Substitutions in a minibinder against a Desulfurella NifU protein

The target is the NIF system FeS cluster assembly NifU N-terminal domain-containing protein from Desulfurella.

Target sequence, possibly one domain of the protein: METFENHFFNPIRDTVIQPDGIGIRENKEFNAKIIFYVNVKDSIITAIDYKVKACPVAIAVASFLAKTFKNKPSDEALDIDLNFLDSHLLNIPRQRIECGDITLEAFQEAVIKAIINTEEAK

Starting binder sequence: SPSKEELQSQFEKLAKKLSKEEAEESRKEFEALMKEFEKTGGSEEAVNKIFRFFMRVYKIIKQ

Predicted complex (target, then binder):
């Protein structure tokens, strides 16, 4: 069972030294910045790392995405939206759902860039 | 925030994998999205629309 509390207190991530794609979102009003680093090989996400300077929801969502989509087809990561997060990550504080939105956006930007970069290298 | 040049380069990489008709249609939509990007000074919303568009183009390529 995936909960906000479990992911916030026990964040899951890889170490990514040479990312295939990097995705960035900022909210300067709240001093929030989310960066994702993604590796893709043969259309499979092999590693997901992130740096989060934002609210606890952003940390929990980033960890949930890293756990869920590591070793999964990269296009599956592009097919989700905020409703997927709300349905599969329990107990998200509703007042901070906007942190979840920009976290997902940063992640999907990293994934599509990684796809573009690795497919050209073939 | 990505630069105009980076977004253009990424679109061209995707467009190379489309048919002539698909590329022509997609270029029209991309140009409209880039005008909004420039008008807003690269707002987060405009950037997100462009990357969601890239995701749609990628689905066409994979079909």
């Amino acid at each position: 069972m995936e909960t906000f509390e479990n992911h916030f207190f026990n964040p899951i991530r890889d170490t990514v030294i040479q990312p295939d794609g990097i995705g960035i979102r900022e909210n300067k009003e709240f001093n929030a910045k989310i960066i994702f680093y993604v590796n893709v090989k043969d259309s499979i996400i092999t590693a997901i790392d992130y740096k989060v300077k934002a609210c606890p929801v952003a940390i929990a969502v980033a960890s949930f995405l890293a756990k869920t989509f590591k070793n999964k087809p990269s296009d599956e990561a592009l097919d989700i939206d905020l409703n997927f997060l709300d349905s599969h990550l329990l107990n998200i504080p509703r007042q901070r759902i906007e942190c979840g939105d920009i976290t997902l956006e940063a992640f999907q930007e990293a994934v599509i860039k990684a796809i573009i970069n690795t497919e050209e290298a073939k | 925030s990505p630069s105009k040049e980076e977004l253009q380069s990424q679109f061209e990489k995707l467009a190379k994998k489309l048919s002539k008709e698909e590329a022509e249609e997609s270029r029209k939509e991309f140009e409209a999205l880039m005008k909004e990007f420039e008008k807003t000074g690269g707002s987060e919303e405009a950037v997100n629309k462009i990357f969601r568009f890239f995701m749609r183009v990628y689905k066409i390529i994979k079909q």

All structures and binding outcomes here are computed predictions, untested by experiment.

Q: Binder Lys62, in helix 3, only grazes target Asp75. What does p.Lys62Asp do?

A: It is predicted to weaken binding greatly, so the starting design remains the parent sequence. The mutant cannot be placed reliably on the target. Repulsion between the two aspartates is a possible cause.

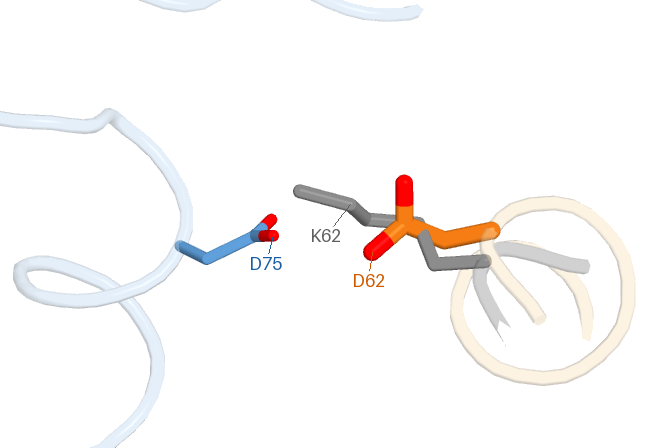
The p.Lys62Asp substitution beside target Asp75, with the old side chain gray, the new one orange and the target residue blue. These views use one predicted model apiece and draw its polar contacts as dashes; some don't hold up in repeat predictions, and the text doesn't count them.

Q: Binder Leu14, in helix 1, rests against target Ile116. How does p.Leu14Tyr fare?

A: Predicted affinity falls sharply, and leucine stays. The model finds no trustworthy binding arrangement. A bulky ring with a polar hydroxyl may fit poorly against the target's isoleucine.

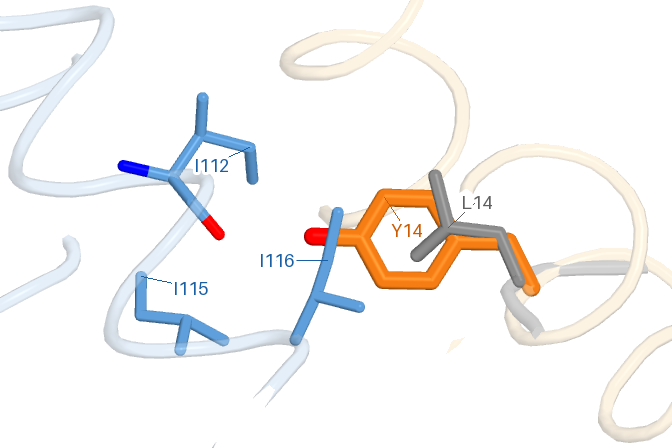
The p.Leu14Tyr mutant laid onto the parent's pose, with target Ile112, Ile115 and Ile116.

Q: What if p.Leu14Met puts a flexible, nonpolar side chain at that contact with target Ile116?

A: Binding is predicted to weaken, so the parent sequence stands. The binder's placement is again uncertain, but the result suggests that hydrophobicity alone is not enough here.

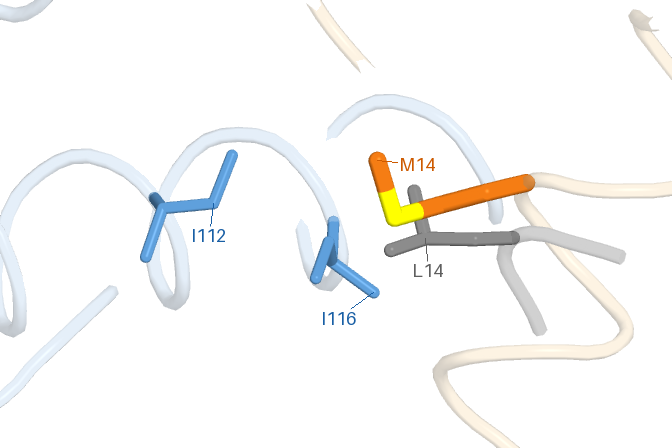
The p.Leu14Met substitution with target Ile112 and Ile116.

Q: With p.Leu14Val, the side chain facing target Ile116 is shorter but still branched. What follows?

A: Predicted affinity drops steeply, and the mutant is discarded. It has no dependable pose. Valine may fall short of the target, and its branching next to the backbone suits a helix less well.

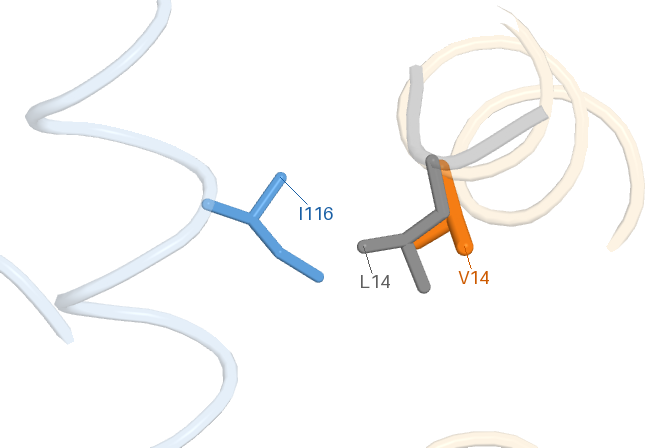
The p.Leu14Val substitution with target Ile116.

Q: Binder Phe51, in helix 3, lies against target Glu109, Ile112 and Lys113. What is the effect of p.Phe51Met?

A: It is predicted to strengthen binding, and the mutant becomes the parent sequence. Met51 keeps the contacts with target Glu109 and Lys113 but leaves Ile112. Binder Arg52 gains a hydrogen bond to target Gln108, and binder Phe54 meets target Ile116. Replacing a rigid ring with a pliable chain may let the helix settle better.

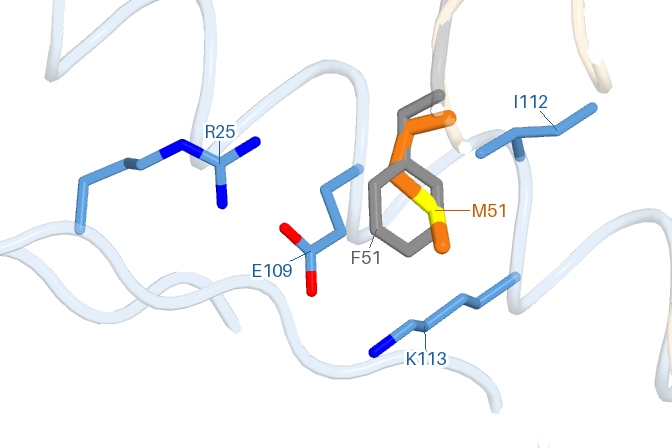
The p.Phe51Met substitution with target Arg25, Glu109, Ile112 and Lys113.

Q: Binder Asn48, in helix 3, now hydrogen-bonds to target Arg25 and touches target Glu105. What does lengthening it through p.Asn48Gln do?

A: Predicted affinity falls, so asparagine is retained. Gln48 makes the same contacts, which leaves the loss unexplained.

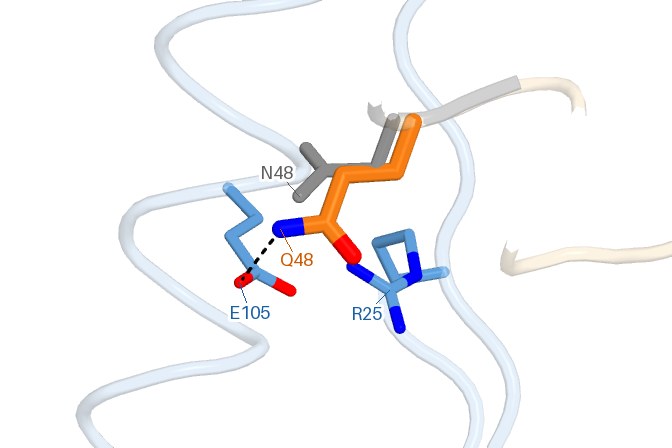
The p.Asn48Gln substitution with target Arg25 and Glu105.

Q: In helix 3, binder Met55 touches target Leu78, Gln108 and Ile112. Binder Tyr58 touches target Leu78, Ile112, Ile115 and Glu119, hydrogen-bonding to the last. How do p.Met55Ile and p.Tyr58Arg fare together?

A: The pair is predicted to strengthen binding, and both are carried forward. Ile55 stays against target Leu78 and Ile112. Arg58 lies along target Ile112 and Ile115 and forms salt bridges with Asp75 and Glu119, while binder Lys62 also bridges to target Asp75. Arginine's long stem and charged tip plausibly suit a nonpolar patch flanked by acids, though neither substitution can be credited alone.

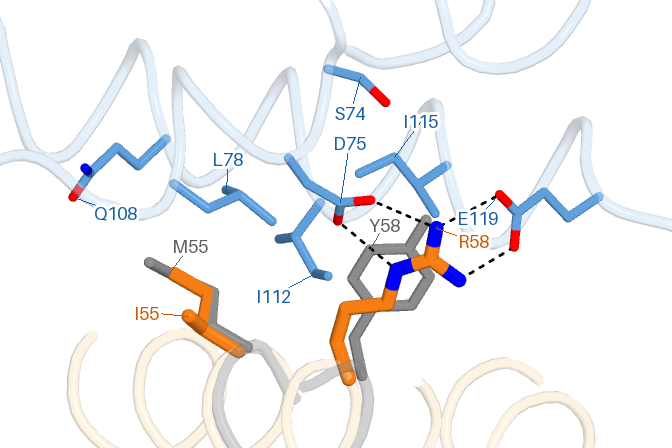
The p.Met55Ile and p.Tyr58Arg substitutions with target Ser74, Asp75, Leu78, Gln108, Ile112, Ile115 and Glu119.

Q: Binder Gln10, in helix 1, contacts target Lys113 and Ile116. What comes of p.Gln10Asn?

A: Predicted affinity rises, giving a new parent sequence. Asn10 touches only target Ile116. Contacts also shift along helix 3: for example, binder Ile55 reaches target Gln108 and binder Arg58 reaches target Leu78, while binder Lys59 loses its salt bridge to target Asp79. These mixed changes offer no clear explanation.

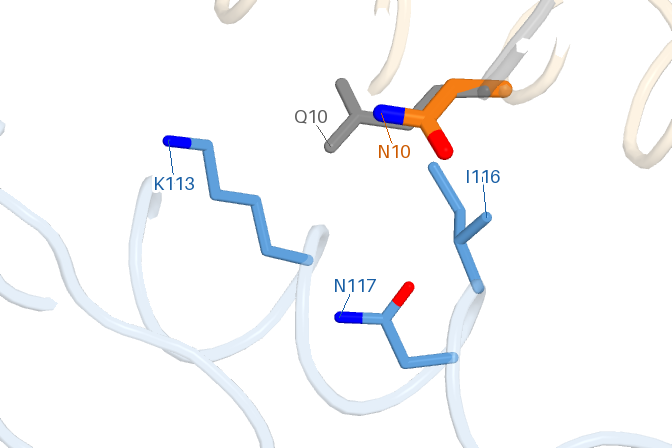
The p.Gln10Asn substitution with target Lys113, Ile116 and Asn117.

Q: Binder Met51 sits against target Glu109 and Lys113. How does the more polar p.Met51Gln mutant compare?

A: Predicted affinity is essentially unchanged, and methionine stays. Gln51 touches only target Glu109, while binder Arg52 gains a salt bridge to target Glu105 but approaches the positive target Arg25. The gains and losses may cancel.

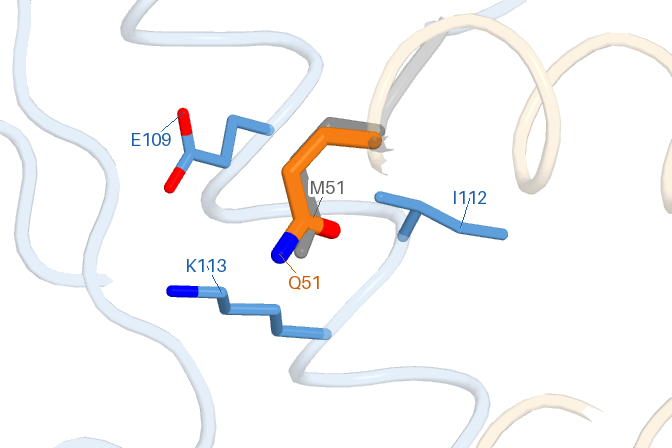
The p.Met51Gln substitution with target Glu109, Ile112 and Lys113.

Q: Binder Glu44, in helix 3, hydrogen-bonds to the backbone of target Glu26 and lies near its acidic side chain. What does p.Glu44Gln do?

A: Binding is predicted to strengthen, and the substitution joins the parent sequence. Gln44 keeps the backbone bond and nestles against target Arg25 and Glu26. Among other shifts, salt bridges return from binder Glu6 and Lys59 to target Lys113 and Asp79, respectively. The neutral amide probably relieves repulsion while preserving the hydrogen bond.

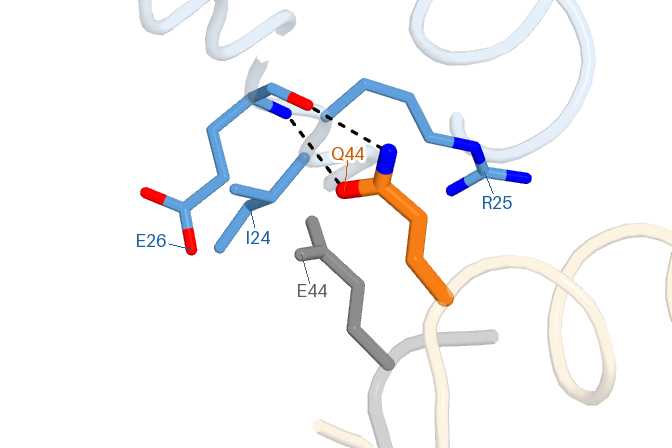
The p.Glu44Gln substitution with target Ile24, Arg25 and Glu26.

Q: Binder Leu14 still contacts target Ile116. What does p.Leu14Tyr do in this parent sequence?

A: Predicted affinity falls a long way, and leucine is kept. Once more no reliable pose emerges, suggesting that the intervening substitutions have made no room for the ring.

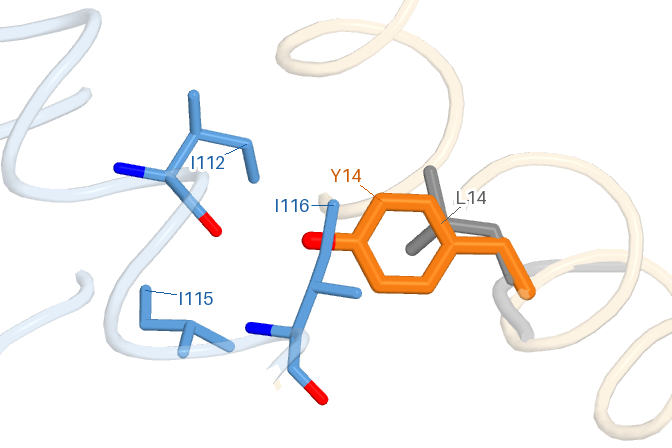
The p.Leu14Tyr mutant laid onto the current parent's pose, with target Ile112, Ile115 and Ile116.

Q: Binder Arg58 bridges target Asp75 and Glu119 and lies along Ile112 and Ile115. What happens with p.Arg58His?

A: Predicted binding holds about level, so arginine remains. His58 hydrogen-bonds to target Asp75 and touches both isoleucines. Binder Lys17 trades its salt bridge with target Glu119 for a bond to that residue's backbone, and binder Phe54 meets target Ile116. Arginine's salt bridges thus appear replaceable.

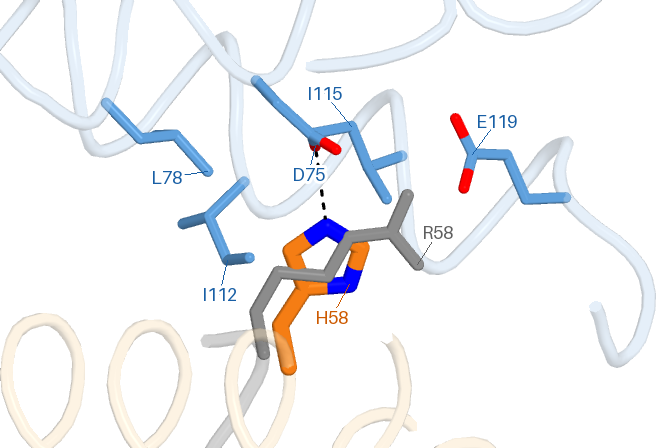
The p.Arg58His substitution with target Asp75, Leu78, Ile112, Ile115 and Glu119.

Q: Binder Asn10 touches target Ile116, while binder Gln44 contacts target Arg25 and Glu26 and bonds to the latter's backbone. What do p.Asn10Leu and p.Gln44Asn do together?

A: Predicted affinity hardly moves, and neither is adopted. Leu10 touches target Lys113 and Ile116, and Asn44 retains the backbone bond and the contact with target Arg25. Both may be tolerated, or their effects may offset each other.

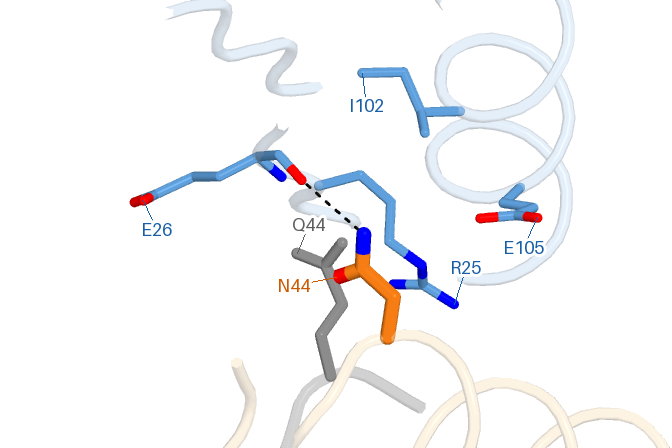
The p.Gln44Asn substitution with target Arg25, Glu26, Ile102 and Glu105.

Q: Binder Leu14 leans on target Ile116. What results when p.Leu14Ala trims it to a methyl group?

A: Binding is predicted to weaken greatly, and the parent sequence stands. Ala14 makes no consistent contact with the target. Since tyrosine, methionine and valine also do worse, the site seems to need leucine's particular reach and shape.

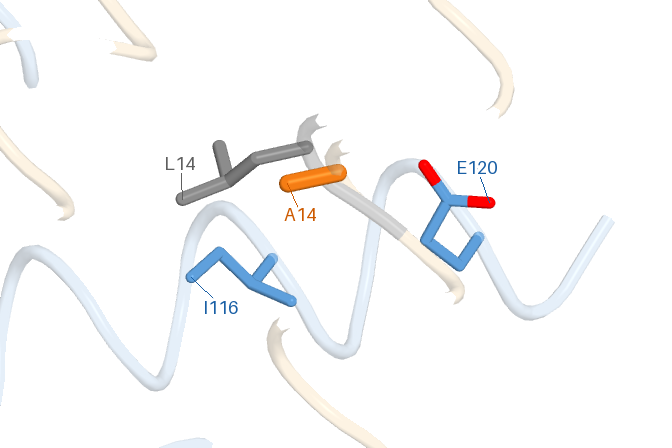
The p.Leu14Ala substitution with target Ile116 and Glu120.

Q: In the current parent sequence, binder Lys62 just brushes target Asp75. How does p.Lys62Leu fare?

A: There is little change in predicted affinity, and lysine stays. Leu62 rests against target Asp75. Positive charge seems dispensable here, so the earlier aspartate result more likely reflects the acid introduced than the lysine removed.

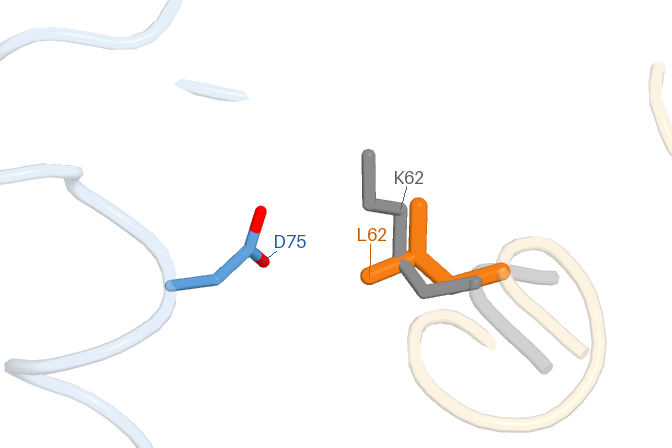
The p.Lys62Leu substitution with target Asp75.

Q: Binder Arg58 pairs with target Asp75 and Glu119 and covers Ile112 and Ile115. What is the effect of p.Arg58Val?

A: Predicted affinity falls, so the mutant is set aside. Val58 touches both isoleucines but neither acid. Comparison with histidine suggests that a polar link to target Asp75 matters.

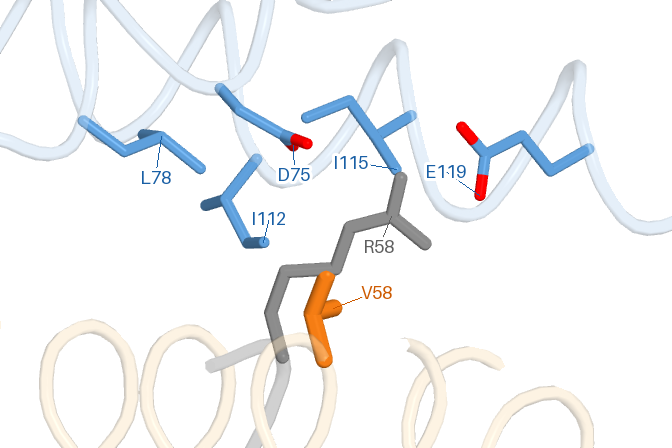
The p.Arg58Val substitution with target Asp75, Leu78, Ile112, Ile115 and Glu119.

Q: What if p.Arg58Asn replaces that arginine, which contacts the same target acids and isoleucines, with a small amide?

A: Predicted binding is about the same, and arginine is retained. Asn58 hydrogen-bonds to target Asp75 and touches Ile112, while binder Lys62 picks up a salt bridge to target Glu119. Arginine, histidine and asparagine all engage target Asp75, which may be what separates them from valine.

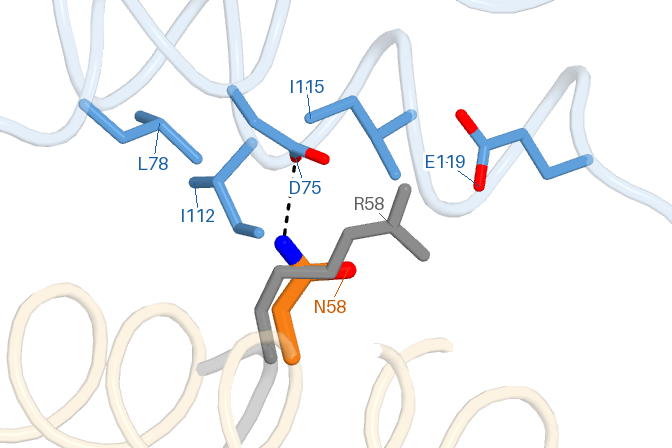
The p.Arg58Asn substitution with target Asp75, Leu78, Ile112, Ile115 and Glu119.

Q: In helix 3, binder Val47 skims target Arg25 and Glu109, and binder Met51 contacts target Glu109 and Lys113. What follows from p.Val47Tyr with p.Met51Arg?

A: The pair is predicted to weaken binding substantially, and neither is kept. Tyr47 hydrogen-bonds to target Glu109. Arg51 forms a salt bridge with target Glu105 but sits near the positive target Arg25. Binder Gln44 loses its contact with that arginine and its bond to the backbone of target Glu26. Bulk or repulsion may displace this end of the helix, but the two substitutions' effects cannot be separated.

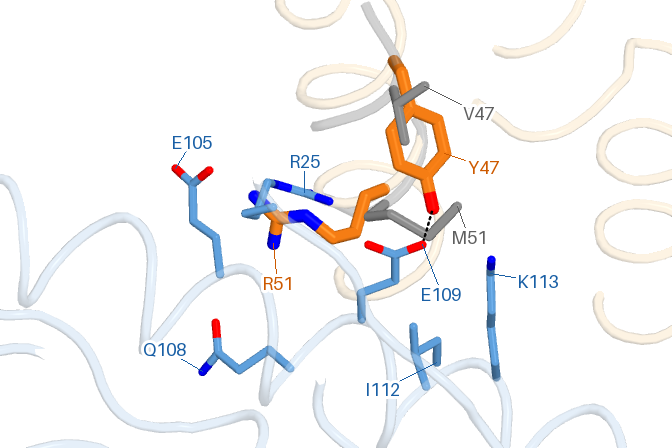
The p.Val47Tyr and p.Met51Arg substitutions with target Arg25, Glu105, Gln108, Glu109, Ile112 and Lys113.

Q: Binder Lys17, in helix 1, forms a salt bridge with target Glu119. What does p.Lys17Glu do?

A: Predicted affinity falls steeply, and lysine stays. Glu17 finds no lasting partner on the target, probably because the charge reversal turns attraction into repulsion.

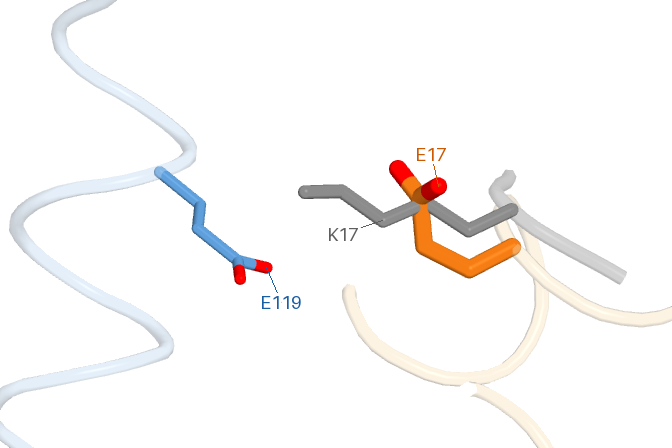
The p.Lys17Glu substitution with target Glu119.

The best design carries p.Gln10Asn, p.Glu44Gln, p.Phe51Met, p.Met55Ile and p.Tyr58Arg. It is predicted to bind far more strongly than the starting design, through a confidently modelled interface.

Final binder sequence: SPSKEELQSNFEKLAKKLSKEEAEESRKEFEALMKEFEKTGGSQEAVNKIMRFFIRVRKIIKQ

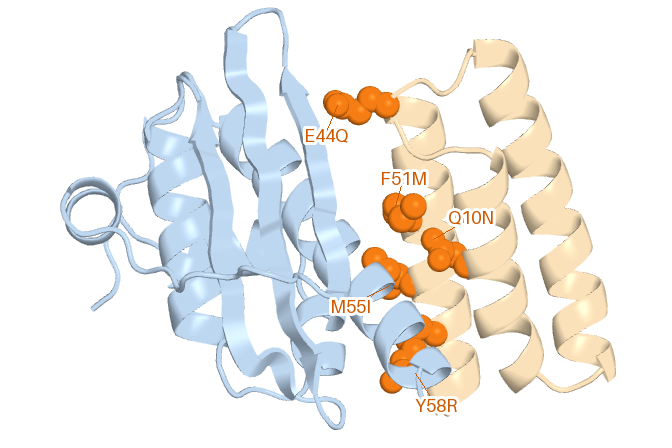
The final complex, with the target pale blue, the binder pale orange and the side chains that differ from the start as orange spheres.

The predictions favor a binder whose helices 1 and 3 cover the target's nonpolar Leu78, Ile112, Ile115 and Ile116. Binder position 14 is especially demanding, with leucine preferred over every replacement tried. Binder Ile55 and Arg58 do well as a pair, and position 58 appears to need a polar group that reaches target Asp75, whether from arginine, histidine or asparagine. At binder position 51, flexible methionine is favored over phenylalanine, and glutamine does about as well as methionine. A neutral amide suits binder position 44, beside target Glu26, and asparagine is favored over glutamine at binder positions 10 and 48, for unclear reasons.

Around this core, the modelled interface pairs binder Lys17, Lys59 and Glu6 with target Glu119, Asp79 and Lys113, respectively, although only Lys17 of these is tested by substitution. The predictions argue against acids at binder positions 17, 44 and 62, which all face target acids, and against valine at 58 or tyrosine at 47 combined with arginine at 51.